# Side-chain replacements in a minibinder for ribosomal silencing factor RsfS

The target was ribosomal silencing factor RsfS from Desulfomicrobiaceae.

Target sequence: MENKMQEIVAWLDGKKGQDIVAMDVSGHTSLCDVVILVTALSARHAQAMAEDLGLYFRQHGWPVLGVEGMALGEWVLLDGGDVVVHVFVDEVRQRYNLEGMYAQAPRLWPRP

Starting binder sequence: MSEERRRIRREIRENLAEVFEDLDDIAEEIEENGEEEDEETERELDELFRQLQEFLREFFDGPEERR

Predicted starting complex, target first:
Amino acid sequence: MENKMQEIVAWLDGKKGQDIVAMDVSGHTSLCDVVILVTALSARHAQAMAEDLGLYFRQHGWPVLGVEGMALGEWVLLDGGDVVVHVFVDEVRQRYNLEGMYAQAPRLWPRP
Amino acid sequence: MSEERRRIRREIRENLAEVFEDLDDIAEEIEENGEEEDEETERELDELFRQLQEFLREFFDGPEERR
Repeated sequence: MENKMQEIVAWLDGKKGQDIVAMDVSGHTSLCDVVILVTALSARHAQAMAEDLGLYFRQHGWPVLGVEGMALGEWVLLDGGDVVVHVFVDEVRQRYNLEGMYAQAPRLWPRP
Repeated sequence: MSEERRRIRREIRENLAEVFEDLDDIAEEIEENGEEEDEETERELDELFRQLQEFLREFFDGPEERR
């Protein structure tokens, strides 16, 4: 899991994703083990990044159970089963404060 | 307690999917109108995003299952 998370984070960074955060939620929920948050520069950037992320998962043999929010591109959710990735535009990420919601979860990235 | 957690997880995921379907409908309206966003559309988006936030909060905060 940590290698998978680190590869995804590095990939998102290479796609110019901003403010990448990964959290271990396995102690708080049974839906997934890791949640990753990333900010895109625009809705179009979020759409492109999420589309490419889905291909990247498939290339690695990782499941893609669903992708939601692609049409609007302001908050895109990629459900990878054990890993869930949220791609936001900055305004949406700041206003709805998901990072604060997960504050109790151990942070995997950036390293504490 | 494990069985109840799986049911709650499924319910929350279904609710999230429904909110995202409504967001897709708005995205289609924006494309139809040439990507024009008005005040009513902004209020609809805000409501839907707050619903997403609420369902994700329920997922993470959930009913107390500590024993």

Every structure and binding effect described here was predicted by computation, not measured.

## D24H

The starting design served as the first baseline. Its Asp24, in helix 1, rested against the target's Ala71. With D24H, predicted affinity fell below the baseline, and the variant was dropped.

His24 still met Ala71, but the binder's Arg9 rearranged its contacts and its Leu56 left the target's Met101. The bulkier ring may have shifted how the helices sat.

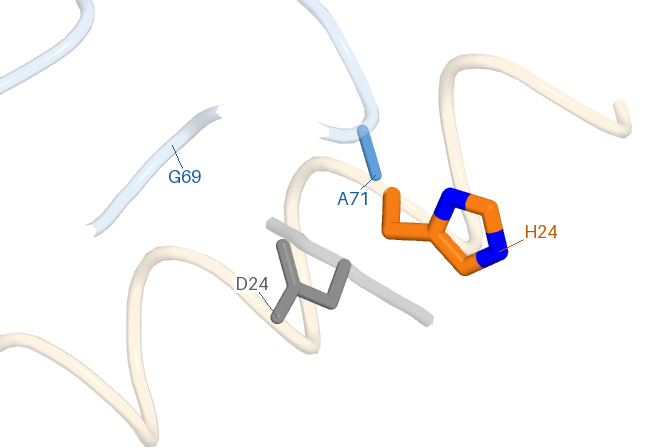
D24H beside target Gly69 and Ala71, with the old side chain in gray, the new one in orange and target residues in blue. Dashes in these pictures mark polar contacts in a single prediction; only those that persist from model to model count as bonds in the text.

## R50V

Arg50, in binder helix 2, lay against the target's Tyr96. In the model, R50V left the binder about as good at binding as before, and the baseline stayed.

Val50 kept the Tyr96 contact, suggesting that neither arginine's length nor its charge was essential here.

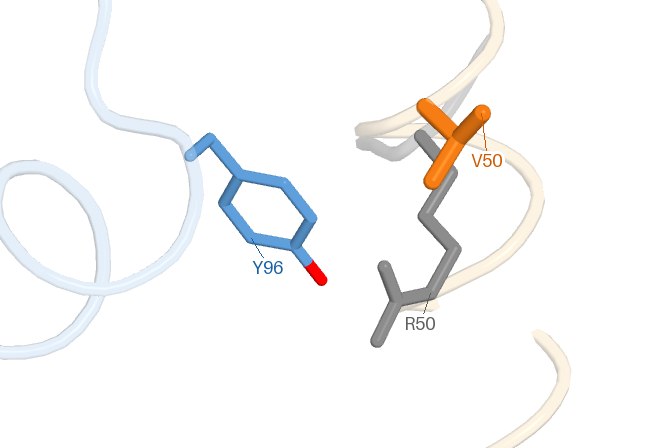
R50V beside target Tyr96.

## E42R, L52V, Q53Y and F60V

All four replacements lay in binder helix 2. Glu42 had no lasting partner, Leu52 touched the target's Trp75, Gln53 lay against its Tyr96 and hydrogen-bonded to that backbone, and Phe60 met its Tyr102. The predicted advantage in binding went to the variant, which became the baseline.

Arg42 formed a salt bridge with the target's Glu74, and Val52 kept Trp75. Tyr53 gave up the hydrogen bond but spanned target Tyr96 and Met101, while Val60 touched Met101 and Tyr102. Complementary charge and broader nonpolar coverage were plausible reasons, though no single replacement could be credited.

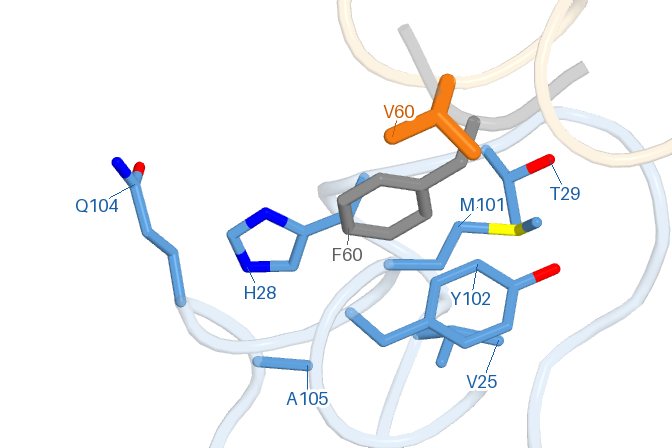
F60V near target His28, Thr29, Met101 and Tyr102.

## R57L

Arg57, in binder helix 2, only grazed the target's Met101. R57L counted as a heavy loss for predicted binding and was discarded.

The variant could not be placed reliably on the target. So faint a contact did not explain so large an effect.

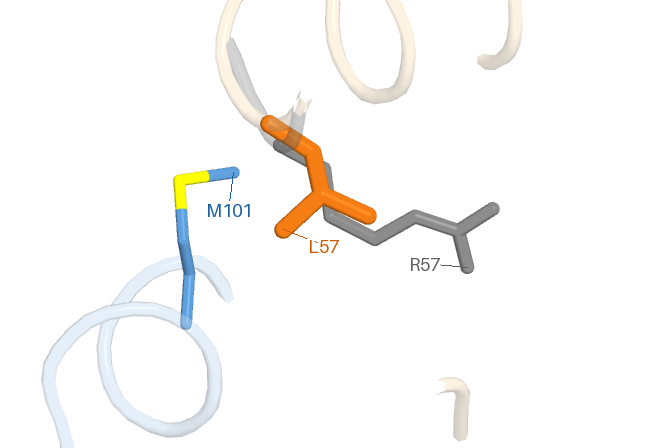
R57L beside target Met101.

## R42I and D46M

In binder helix 2, Arg42 paired with the target's Glu74. Asp46 paired with the target's Arg95 and hydrogen-bonded through its own backbone to target Tyr96. Taken together, R42I and D46M appeared to disfavor binding strongly in the prediction, and neither was kept.

No dependable complex emerged. Nonpolar side chains cannot form salt bridges, so losing one or both charge pairs was a likely cause.

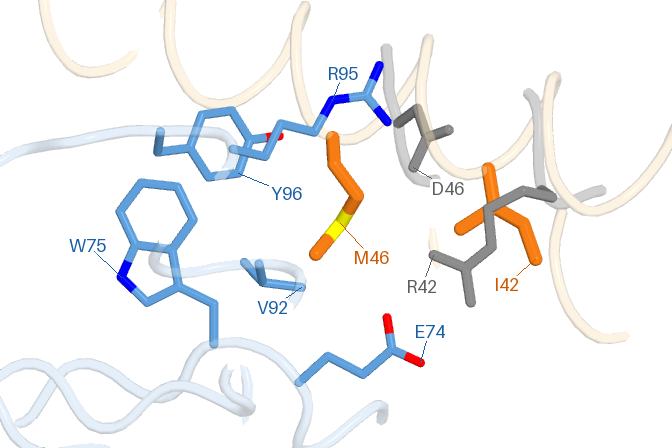
R42I and D46M near target Glu74, Arg95 and Tyr96.

## L16A, A27E, F49Q and Y53E

In binder helix 1, Leu16 brushed the target's Leu77, and Ala27 met its Ala71 and Leu72. In helix 2, Phe49 sat among target Leu72, Glu74, Trp75, Val92 and Tyr96, while Tyr53 covered Tyr96 and Met101. Predicted affinity dropped far below the baseline, which was retained.

The binding geometry became uncertain. Polar and charged groups probably suited this largely hydrophobic surface poorly, since burying them costs their interactions with water.

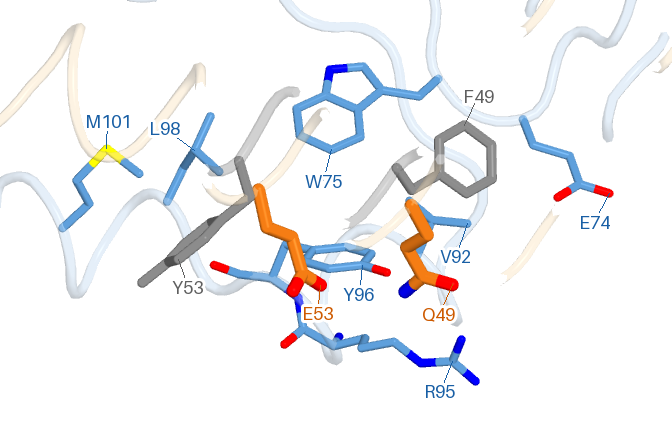
F49Q and Y53E, overlaid on the baseline pose, near target Trp75, Val92, Tyr96 and Met101.

## R9A

Arg9, in binder helix 1, hydrogen-bonded to the backbone of target Ser30 and Leu31, leaned on Leu31 and formed a salt bridge with target Asp82. In the model, R9A left the binder better at binding, and it entered the baseline.

Ala9 only skimmed Ser30 and Leu31. However, the binder's Arg13, Phe20 and Arg57 gained contacts with target Leu65, Trp75 and Met101, respectively, although its Phe59 left Leu31. Removing a long, flexible side chain may have let the rest of the interface settle, outweighing the lost polar bonds.

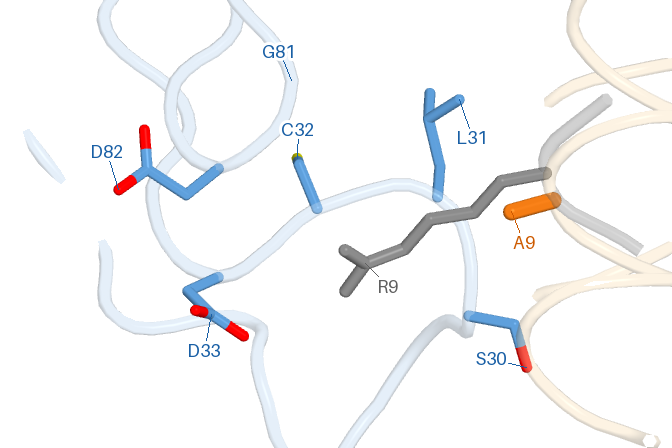
R9A near target Ser30, Leu31 and Asp82.

## R13H, L45V and F49V

Arg13, in binder helix 1, lay along target Leu31 and Leu65, bonded to the Leu31 backbone and paired with target Asp79. In helix 2, Leu45 touched the target's Leu72, and Phe49 met its Leu72, Glu74, Trp75 and Tyr96. The baseline held a large predicted advantage over this variant and remained in place.

No convincing arrangement was found. Histidine is shorter than arginine and mostly uncharged, and both valines removed nonpolar bulk, so either helix could have lost its hold.

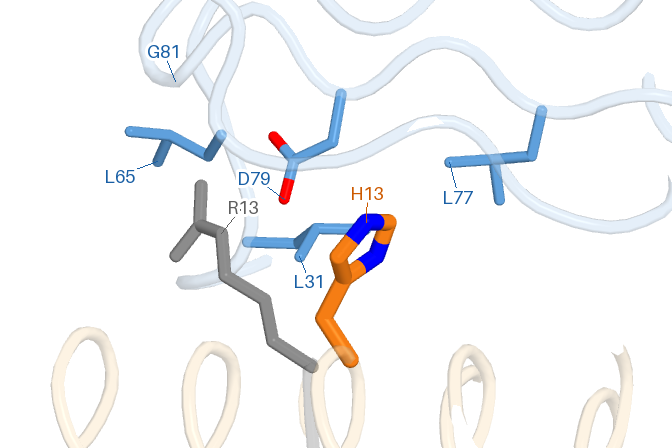
R13H, superimposed on the baseline pose, near target Leu31, Leu65 and Asp79.

## A27V

Ala27, in binder helix 1, faced the target's Ala71 and Leu72. A27V rated as a winner for predicted binding and was adopted.

Val27 kept both partners, and the binder's Leu23 now reached Leu72, although its Phe20 left target Trp75. A slightly larger hydrophobic group probably fitted this nonpolar loop more snugly.

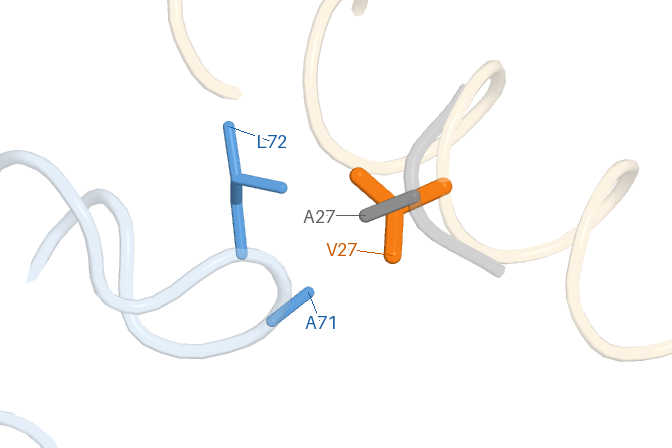
A27V beside target Ala71 and Leu72.

## F20Y

Phe20, in binder helix 1, lay over the target's Glu68 and Gly69. Taken on its own, F20Y appeared to disfavor binding strongly in the model, so the baseline kept phenylalanine.

The complex could not be modelled with confidence. Only a hydroxyl group had been added, and the contacts offered no clear explanation.

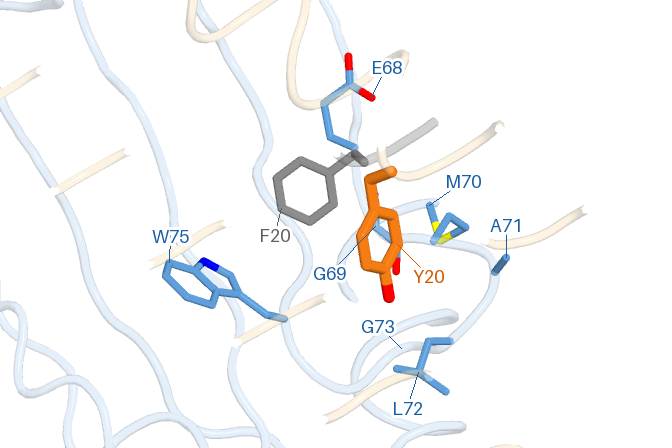
F20Y, laid onto the baseline pose, near target Glu68, Gly69 and Trp75.

## F20Y, F55V and P63Y

The same replacement over target Glu68 and Gly69 was combined with changes to Phe55 and Pro63 in binder helix 2, neither of which consistently touched the target. Predicted affinity improved over the baseline, and all three were kept.

Tyr20 retained both partners and added a hydrogen bond to the backbone of target Trp75. The binder's Arg50 also gained a bond from its backbone to target Tyr96. Val55 and Tyr63 made no persistent target contacts, yet one or both had changed the outcome of F20Y, perhaps by adjusting the binder's own shape.

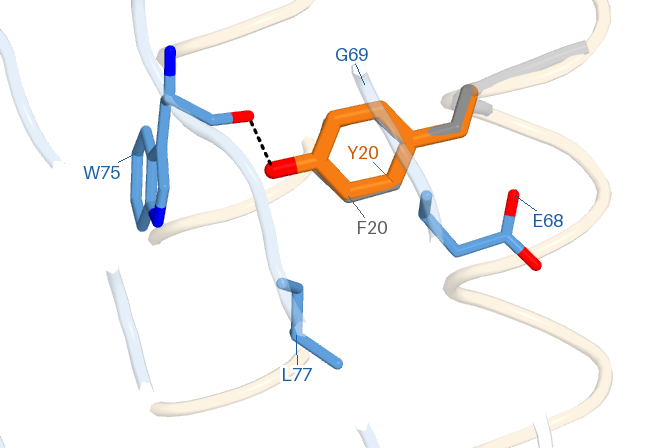
F20Y near target Glu68, Gly69, Trp75 and Leu77.

## Y20W, L23V, D46L and F49N

In binder helix 1, Tyr20 covered target Glu68 and Gly69 and bonded to the target's Trp75 backbone, while Leu23 touched its Leu72. In helix 2, Asp46 engaged target Arg95 and Tyr96, and Phe49 occupied the patch around Trp75. In the model, these replacements left the binder far worse at binding, and they were rejected.

The variant had no well-defined position on the target. A hydroxyl, a salt-bridging charge and a central phenyl ring had disappeared at once, and any of these losses could have contributed.

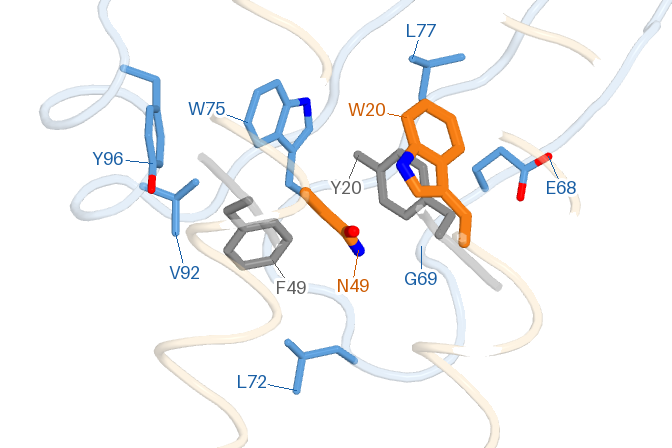
Y20W and F49N, overlaid on the baseline pose, near target Glu68, Gly69, Trp75 and Tyr96.

## R5H, I12Y and F49P

In binder helix 1, Arg5 touched the target's Ser30, bonded to its Cys32 backbone and paired with its Asp33, while Ile12 met its Leu31. Phe49 still filled the patch around target Trp75. The predicted advantage lay with the baseline by a wide margin, so it stood.

No trustworthy pose resulted. Proline lacks the amide hydrogen that a helix needs and may have distorted helix 2, while histidine probably could not reproduce the Asp33 salt bridge. Their effects could not be separated from that of I12Y.

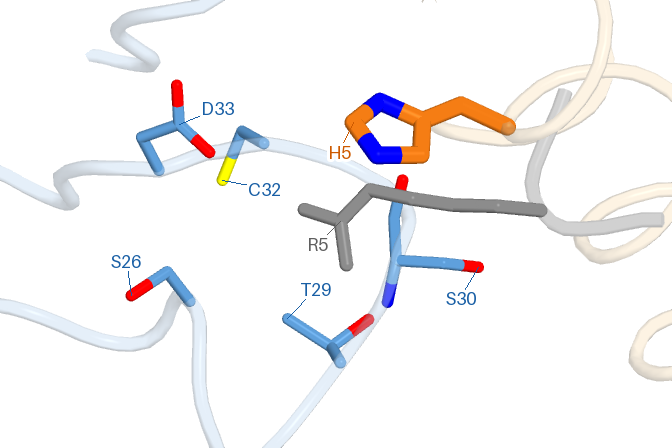
R5H near target Ser30, Cys32 and Asp33.

## R50D

The binder's Arg50 now met the target's Tyr96 through a hydrogen bond from its own backbone. R50D ranked as a severe loss for predicted binding and was set aside.

The binder's placement became unreliable. Because valine had been tolerated in the starting design, aspartate itself was the likelier problem. It forms helices poorly and brought a negative charge one turn from the binder's Asp46.

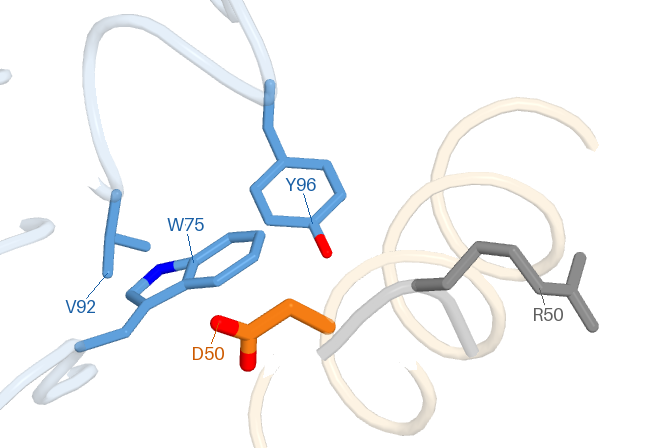
R50D, superimposed on the baseline pose, near target Trp75, Val92 and Tyr96.

## E37I and R50D

The replacement of Arg50, beside target Tyr96, was repeated with a change to Glu37, a binder loop residue with no regular target partner. Taken as a pair, they appeared to disfavor binding strongly in the prediction, and the baseline was unchanged.

Again the complex was poorly determined. Removing a negative charge in the loop evidently did not compensate for Asp50.

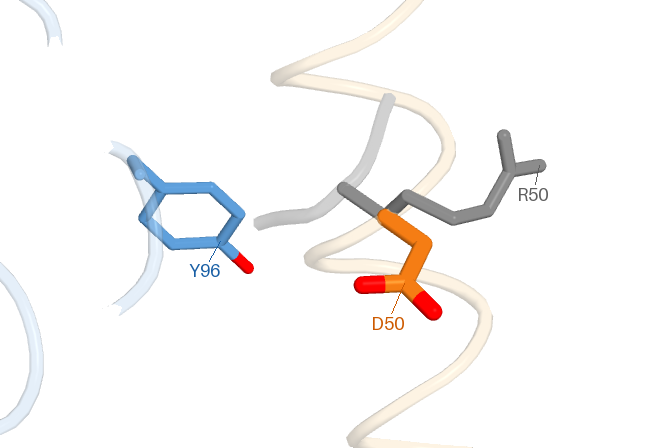
R50D beside target Tyr96.

## I12M and F59G

Ile12, in binder helix 1, touched the target's Leu31, and Phe59, in helix 2, brushed its His28. Predicted affinity rose above the baseline, and this variant took its place.

Met12 kept Leu31, while Gly59 lightly touched target His28 and Thr29. The binder's Tyr20 gained target Leu77 and its Arg67 bonded to the target's Gly27 backbone, although its Arg50 lost the bond to Tyr96. Flexible methionine may have fitted Leu31 better, or removing the ring may have let the binder's tail approach the target loop.

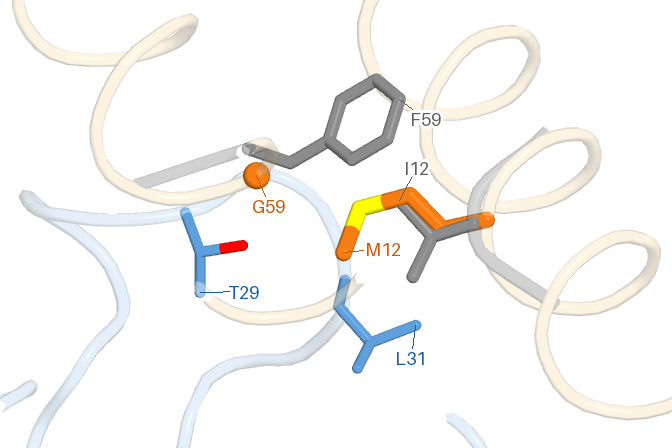
I12M and F59G near target Thr29 and Leu31.

## M12A, R42A, L45N and F49Y

The binder's Met12 touched target Leu31, its Arg42 paired with target Glu74, and its Leu45 met target Leu72. Its Phe49 contacted Leu72, Glu74, Trp75, Val92 and Tyr96. In the model, the four replacements left the binder much worse at binding, and none was adopted.

Ala12 scarcely reached Leu31, Ala42 lost the salt bridge, and Asn45 put a polar group against Leu72. Tyr49 hydrogen-bonded to Glu74 but lost Val92. Elsewhere, the binder's Arg5 lost its bond to target Cys32 and its Leu23 left Leu72. The new hydrogen bond apparently could not offset these losses.

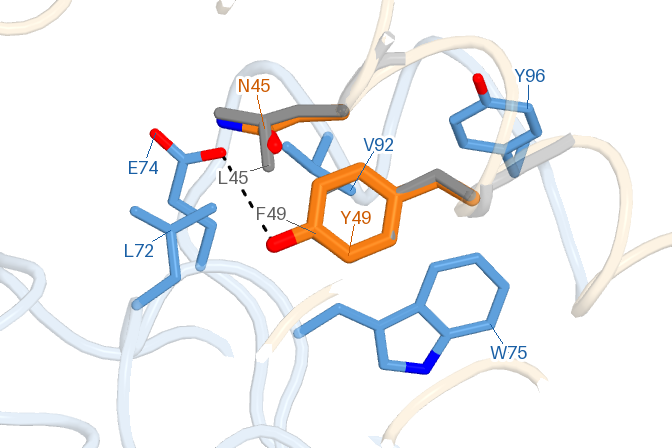
L45N and F49Y near target Leu72, Glu74, Trp75, Val92 and Tyr96.

## The final design

The best design overall carried R9A, I12M, F20Y, A27V, E42R, L52V, Q53Y, F55V, F59G, F60V and P63Y. It was predicted to bind far better than the starting design, with a confidently modelled interface.

Final binder sequence: MSEERRRIAREMRENLAEVYEDLDDIVEEIEENGEEEDEETRRELDELFRQVYEVLREGVDGYEERR

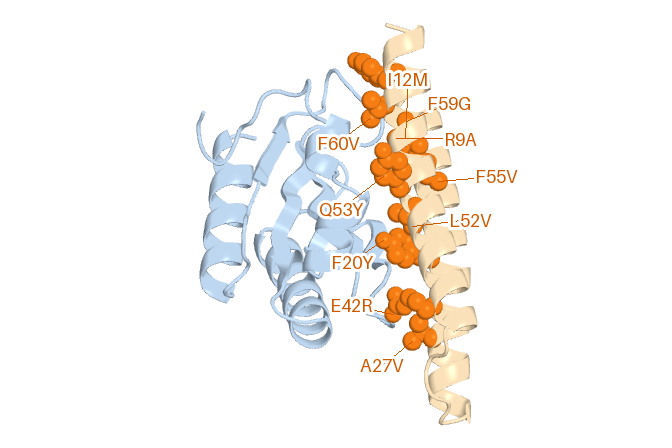
The final complex, with the target in pale blue, the binder in pale orange and side chains that differ from the start as orange spheres.

## What the predictions favored against RsfS

The predictions favored broad hydrophobic coverage by helix 2. The binder's aromatic Phe49 and Tyr53, with aliphatic Val52, Leu56 and Val60, covered target Trp75, Val92, Tyr96, Leu98, Met101 and Tyr102. Every variant that replaced Phe49 fared far worse, although each also carried other changes.

Nonpolar side chains at binder positions 23, 27 and 45 suited the target's Leu72, and one at position 12 suited its Leu31. Position 20 held an aromatic ring over target Glu68 and Gly69, with tyrosine favored only alongside F55V and P63Y. In the final design, the binder's Tyr63 and Arg67 also bonded to the target backbone at Ser26 and Gly27.

Complementary charges bordered these surfaces. Binder Arg5, Arg13 and Arg42 paired with target Asp33, Asp79 and Glu74, and binder Asp46 with target Arg95. At position 9, however, a small alanine was preferred to a salt-bridging arginine.

The predictions argued against His24, Asp50 and Leu57 in the binder, each tested alone. Less directly, they disfavored removing the bordering salt bridges, putting proline in the middle of helix 2, and placing small or polar side chains against the hydrophobic patch around the target's Trp75.